Mutational analysis of a minibinder against a Caldisphaera PUA domain-containing protein

The target was a PUA domain-containing protein from Caldisphaera, possibly a single domain of it: MGDIKLSEKIRITKRHPLSKKEVKELKEVIIREFPKIPMQWEKVEIASYENIDIYLDNGIPCVVKANGLMFPTLLCLIKRGYQWINGVIIDRGATNAVSRGADLMLPGIKSVKGEFNENSIIASFDQEKEVPVMVGKTLYSSKKIEELIGQKSKGKAIENLHYAGDLIWKISVSL

The starting design was a minibinder of 63 residues: SAKEAFREVLEKMKGEISPELYQEMVEILEEDVDDEELVEAFMALRDNVEDFLKYLFEFIKVL

Computed backbone of the complex, before any changes:
């Protein structure tokens, strides 16, 4: 019989509130890309671990900045809602793959949710459970994805930026 | 509580996991563990439960 071993905890030592001015500046940046993100902007904190910054909104880790990109966390989508984010609907096989860190391939995409340009931040949604399972950066516009899946094209479609159990997830849960 | 939420979701997936794995989870619930440790324990079920993400969302939502 195997024992489940818990890994060492991530200890966040760099966490502090933003000033009112800093919150205003952050809000302007985030809302430009995510105008409907469900943040309240009342008590905003920044927490940092290595080269990853996470912004907490009333204690909830909502936005991550990593590798020059800003995107919502899965915790934000789970706790605050996800109807606002554009994305793609994916099959069970693709759900399993992206949940382990794989990029999303065209054959796994069933349909598109919303309209977006190439290089946009989007979510992938499991077709059966209607829940977000990955936050990624699309290589193609929504219109191009529809064309490519209709042609049964192969290849990478969305770069995996964040999935449950990754470093961003572990930092988020520790906060 | 996080332990109550964990236990409720664990009971729903009892028929999908081995009795040995179920018992390991019950033993963790009897320990002095915090929310982060409970989430990590929950993540260990990933490869053993077909509808893992469904149950994960149920647990995290009430956490």
């Amino acid at each position: 019989m195997g024992d489940i071993k818990l890994s060492e905890k991530i200890r966040i030592t760099k966490r502090h509130p933003l000033s009112k001015k800093e919150v205003k500046e952050l809000k302007e940046v985030i809302i430009r890309e995510f105008p409907k993100i469900p943040m309240q902007w009342e008590k905003v904190e920044i927490a940092s671990y290595e080269n990853i910054d996470i912004y907490l909104d009333n204690g909830i880790p909502c936005v991550v900045k990593a590798n020059g990109l800003m995107f919502p966390t899965l915790l934000c989508l789970i706790k605050r809602g996800y109807q606002w984010i554009n994305g793609v609907i994916i099959d069970r096989g693709a759900t399993n793959a992206v949940s382990r860190g794989a990029d999303l391939m065209l054959p796994g995409i069933k349909s598109v949710k919303g309209e977006f340009n190439e290089n946009s931040i989007i979510a992938s949604f499991d077709q059966e459970k209607e829940v977000p399972v990955m936050v990624g950066k699309t290589l193609y516009s929504s219109k191009k994805i529809e064309e490519l899946i209709g042609q049964k094209s192969k290849g990478k479609a969305i770069e995996n930026l964040h999935y449950a159990g990754d470093l961003i997830w572990k930092i988020s849960v520790s906060l | 509580s996080a332990k109550e939420a964990f236990r409720e979701v664990l009971e729903k997936m009892k028929g999908e996991i081995s009795p040995e794995l179920y018992q390991e989870m019950v033993e963790i619930l009897e320990e002095d563990v915090d929310d982060e440790e409970l989430v990590e324990a929950f993540m260990a079920l990933r490869d053993n439960v077909e509808d893992f993400l469904k149950y994960l969302f149920e647990f995290i939502k009430v956490l």

Nothing was measured in the laboratory, and every structure and effect came from computational prediction.

The first step, V39F/K61M, was predicted to weaken binding. In binder helix 3, F39 lay against target W169 and V173 as valine had, while M61 in helix 4 settled onto target I78, which lysine had only grazed. Binder M43 lost contact with W169, possibly crowded by the new ring. The starting design remained the template, the best design so far and the basis for further mutations.

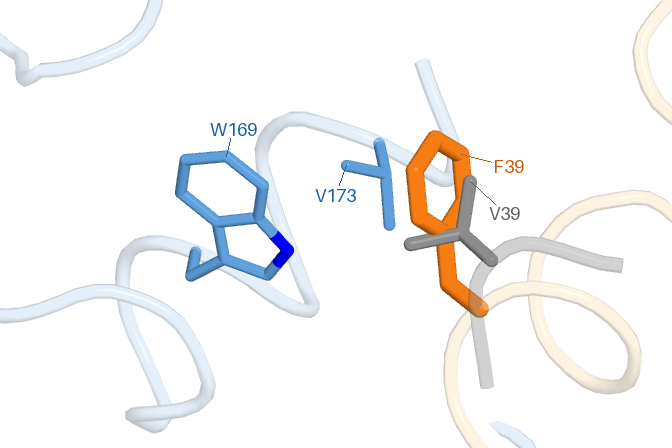
V39F beside target W169 and V173, with the old side chain in gray, the new in orange and target residues in blue. The close-ups each come from a single predicted structure, whose polar contacts are dashed; the discussion ignores those that don't recur across predictions.

A44Q/L53H was predicted to strengthen binding greatly and became the template. Q44 in helix 3 kept alanine's contact with target I4. H53 in helix 4 preserved leucine's packing against target V133 and added a hydrogen bond to target S99. A ring with polar atoms plausibly suited this mixed surface, although the two mutations were not separated.

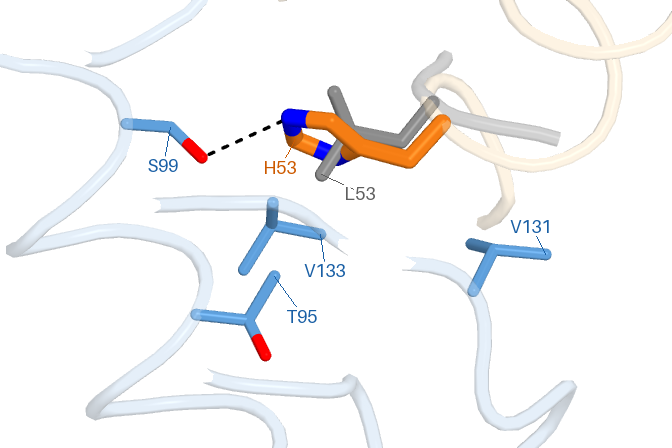
L53H among target T95, S99, V131 and V133.

The next step, E24Q/Q44N, was predicted to be neutral and was not retained. Both positions still touched target I4, and Q24 in helix 2 also reached target M1 and hydrogen bonded to the G2 backbone. These added contacts brought no net gain.

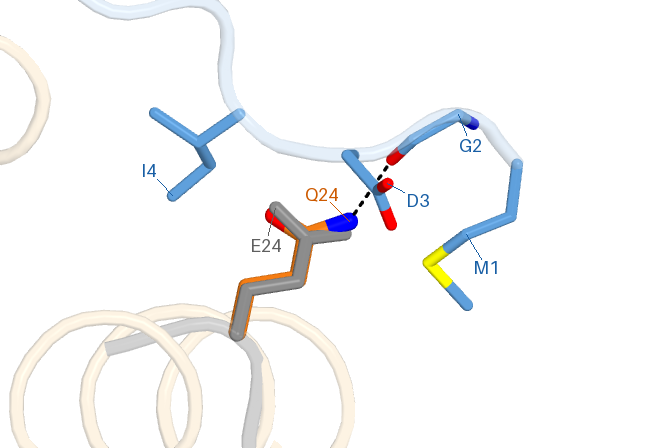
E24Q near target M1, G2, D3 and I4.

E37Q/L56Y was predicted to diminish binding sharply and was discarded. Position 37 in helix 3 kept target L6 but, now uncharged, lost target K9. Y56 in helix 4 touched target A164 as well as W169, while binder M43 lost W169 and binder D51 lost its salt bridge to target R92. Either lost charge or crowding could have been responsible.

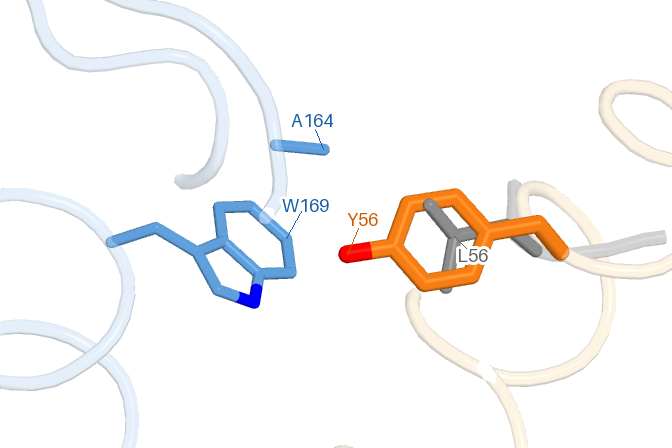
L56Y with target A164 and W169.

For E27M/E31V/H53I, the predicted effect was strongly deleterious, and the template stood. Binder E27 had made no stable contact, loop residue E31 had touched target M1, and H53 had engaged target S99 and V133. Isoleucine could not supply the hydrogen bond to S99, but the variant could not be placed reliably, leaving this explanation tentative.

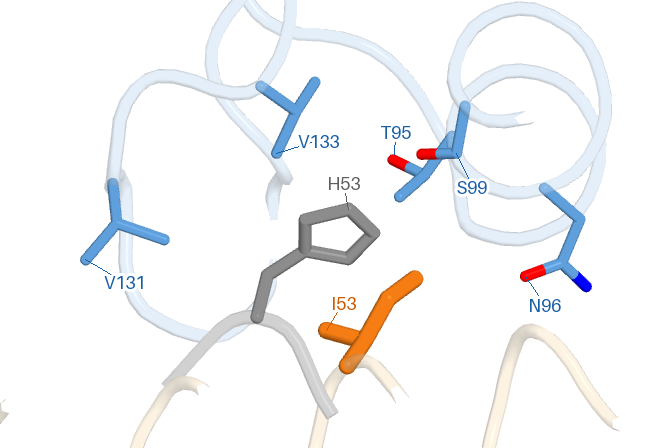
H53I overlaid on the template's pose, near target T95, N96, S99, V131 and V133.

E37I/D47P/L56I was predicted to weaken binding greatly and was set aside. I37 lost target K9 and only brushed L6, P47 gave up the salt bridge to target R100, and I56 stayed against target W169. Proline may also have disturbed helix 3, since it lacks a backbone hydrogen bond donor.

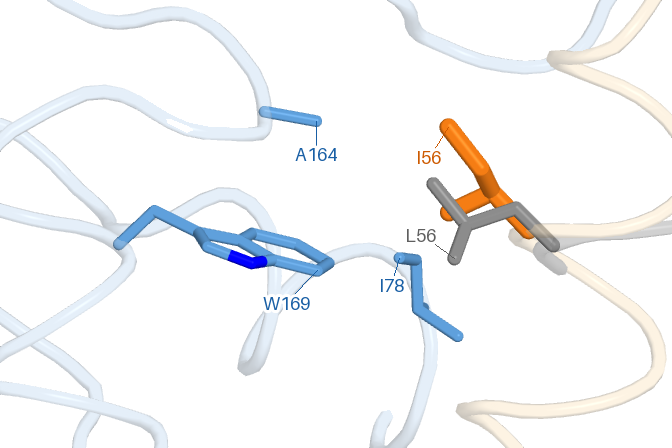
L56I beside target I78, A164 and W169.

A large loss of binding was predicted for E24K/R46G/E50Q, which was not kept. K24 gained a salt bridge to target D3, but G46 in helix 3 lost arginine's hydrogen bond to the target S99 backbone. Loop residue Q50 still hydrogen bonded to target R92 but could not form glutamate's salt bridge. These losses, perhaps with glycine's flexibility, apparently outweighed the new charge pair.

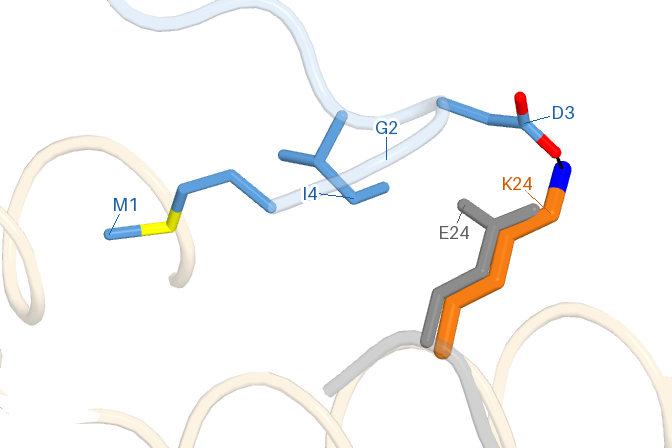
E24K near target M1, G2, D3 and I4.

E50M/H53V was predicted to be strongly deleterious and was dropped. M50 rested against target R92 without the former salt bridge or backbone hydrogen bond. V53 touched target T95 and V133 but could not bond to S99. Nonpolar contact seemed a poor substitute for the polar interactions of this patch.

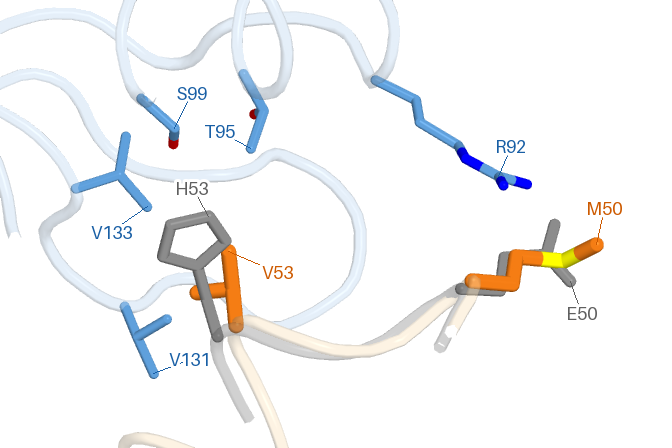
H53V and E50M with target R92, T95, S99, V131 and V133.

The step E31L/F57L was predicted to diminish binding greatly, leaving the template unchanged. E31 had touched target M1, and F57 in helix 4 had covered target I78, Y82, V131 and P132. The variant's placement was too uncertain for contacts to explain the result.

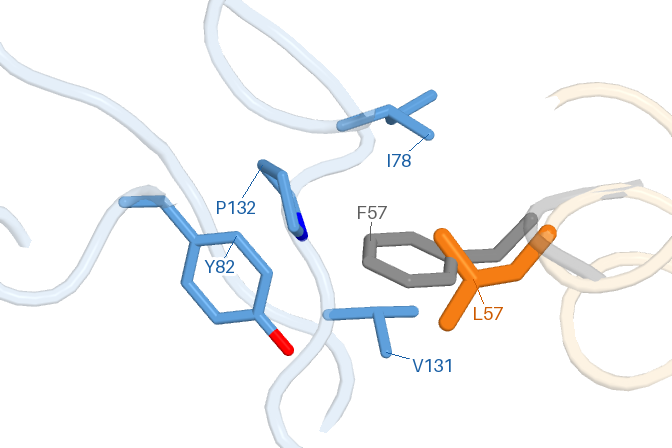
F57L with target I78, Y82, V131 and P132.

I28E/E31Q/E40R was predicted to weaken binding and was rejected. All three positions disengaged: I28 in helix 2 had touched target I4, E31 target M1, and E40 in helix 3 target L6 and S7. E40 had hydrogen bonded to both the side chain and backbone of S7, an acceptor role that arginine was unlikely to fill.

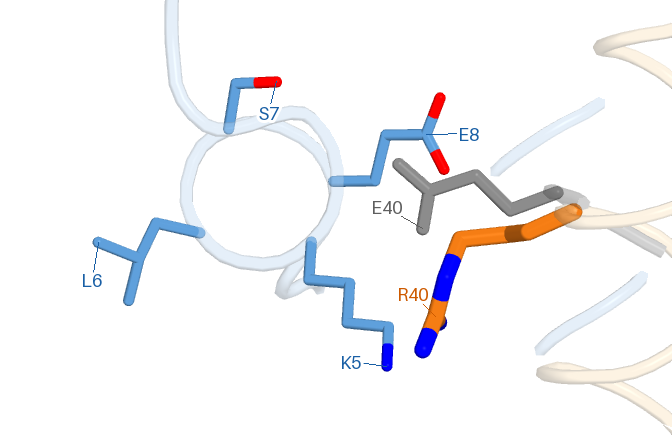
E40R near target K5, L6, S7 and E8.

With I28L/D34M/V62N, predicted binding was essentially unchanged, and so the template stayed. L28 lost target I4, loop residue M34 lost the salt bridge to target K9, and N62 lost a glancing contact with target K79. These contacts were either dispensable or offset by gains elsewhere, including a backbone hydrogen bond from binder K61 to K79.

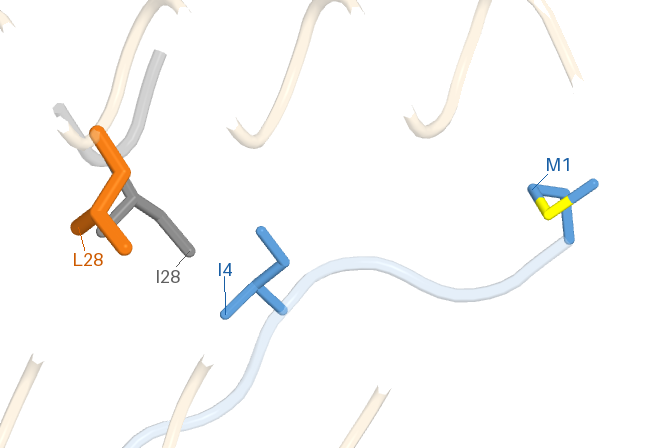
I28L beside target M1 and I4.

I28L/R46K was predicted to be neutral and was not carried forward. Here L28 retained contact with target I4. K46 preserved the hydrogen bond to the target S99 backbone, suggesting that another long donor could stand in for arginine.

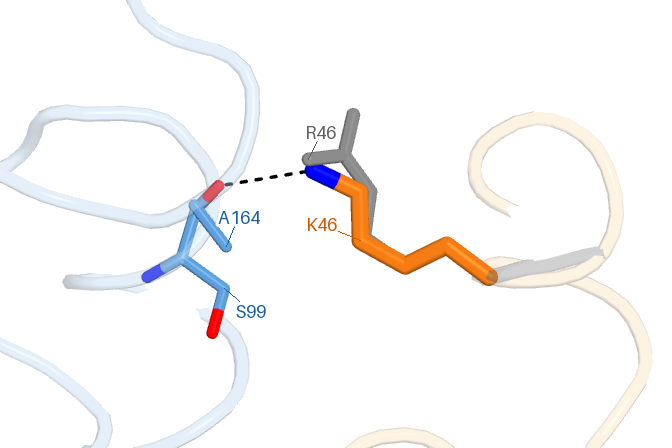
R46K with target S99 and A164.

F57V/L63I was predicted to boost binding and became the template. V57 kept target I78 and V131 while releasing Y82 and P132, and terminal I63 only skimmed target K79, as leucine had. Binder I60 gained contact with K79, so helix 4 may have settled differently. Size alone could not explain why the valine variant fared better than the earlier one carrying F57L.

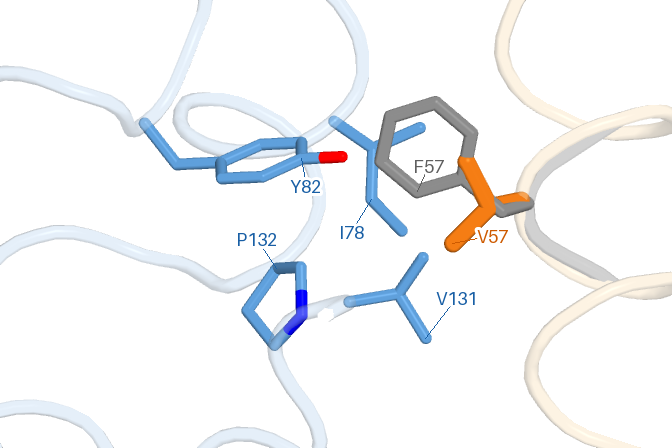
F57V with target I78, Y82, V131 and P132.

I28F/R46F was predicted to weaken binding severely and was discarded. Position 28 exchanged target I4 for L6, while F46 lost the bond to target S99 and scarcely reached R100. The whole binder shifted, with its E36 and V39 leaving target V173 and its M43 leaving target W169.

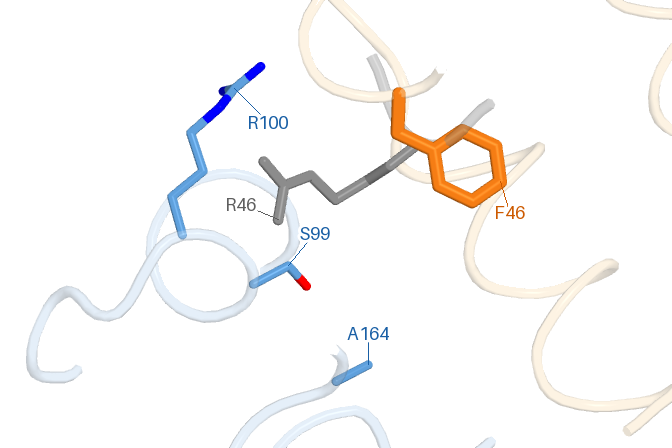
R46F near target S99, R100 and A164.

For E24Q/R46F, the prediction was strongly deleterious, and the template was kept. Q24 traded packing against target I4 for a bond to its backbone, and F46 had no lasting contact. Binder V39 and M43 lost target W169, and binder D47 lost its salt bridge to target R100. Since E24Q had appeared in a neutral pair, R46F was the likelier cause.

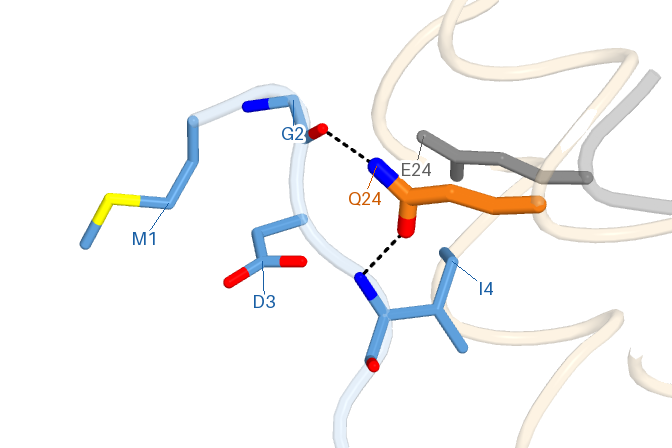
E24Q with target M1, G2, D3 and I4.

E20F/V39M/Q44W was predicted to diminish binding greatly and was not adopted. F20 in helix 2 touched target G2 as well as M1, and M39 kept target W169 and V173. W44 lay against target I4 and K5 but lacked glutamine's hydrogen bond to the K5 backbone, while binder M25 lost I4. The missing bond or the added bulk may have contributed.

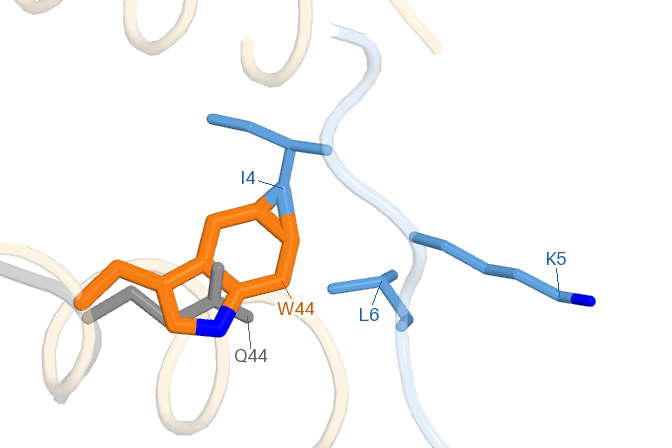
Q44W beside target I4, K5 and L6.

A2G/I28F/K54E was predicted to be beneficial and became the template. Binder position 2 in helix 1 stayed off the interface. F28 spanned target I4 and L6, where isoleucine had touched only I4. E54 in helix 4 remained against target K129, replacing a like charge with an opposite one, though without a salt bridge. Broader packing and better electrostatics were both plausible causes, but neither was isolated.

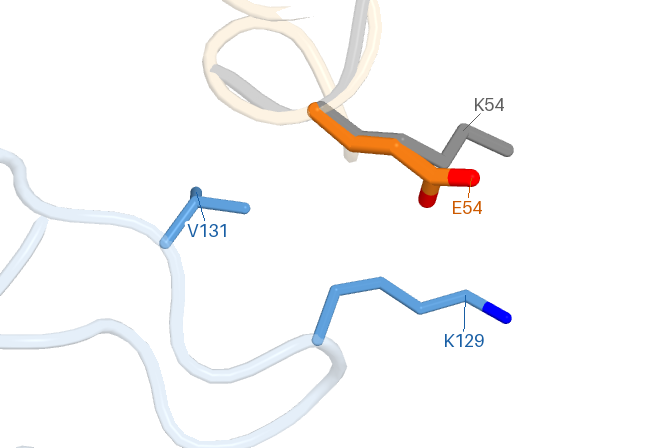
K54E near target K129 and V131.

The best design overall carried A2G/I28F/A44Q/L53H/K54E/F57V/L63I and was predicted to bind far more strongly than the start, through a confidently modelled interface: SGKEAFREVLEKMKGEISPELYQEMVEFLEEDVDDEELVEAFMQLRDNVEDFHEYLVEFIKVI

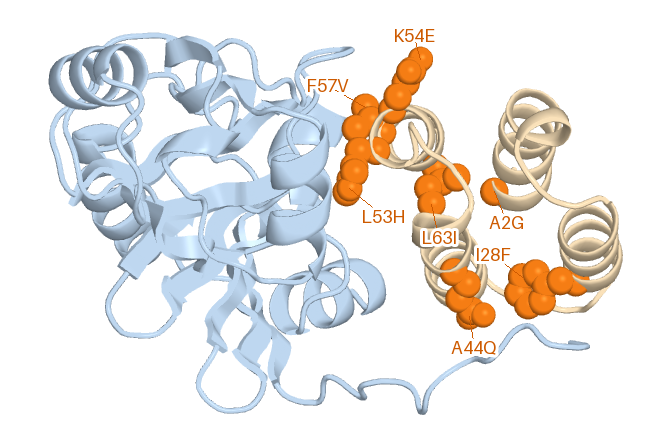
The final complex, with the target in pale blue, the binder in pale orange and side chains that differ from the start as orange spheres.

Taken together, the predictions favored nonpolar packing flanked by specific polar contacts. Binder M25 and F28 covered target I4, with F28 also reaching L6. Binder V39, M43, L56 and I60 surrounded target W169, and binder V57 met target I78 and V131. The favored polar residues were glutamates at binder positions 37 and 40 for target K9 and S7, an amide at 44 beside target I4 and K5, arginine or lysine at 46 and histidine at 53 for target S99, and acids at 47, 50 and 54 facing target R100, R92 and K129.

Because mutations were always combined, these preferences remained inferences. The predictions disfavored variants with larger side chains at binder position 39, tyrosine at 56, tryptophan at 44, or proline or glycine in helix 3. Most consistently, they disfavored those that gave up a hydrogen bond to target S99 from binder position 46 or 53.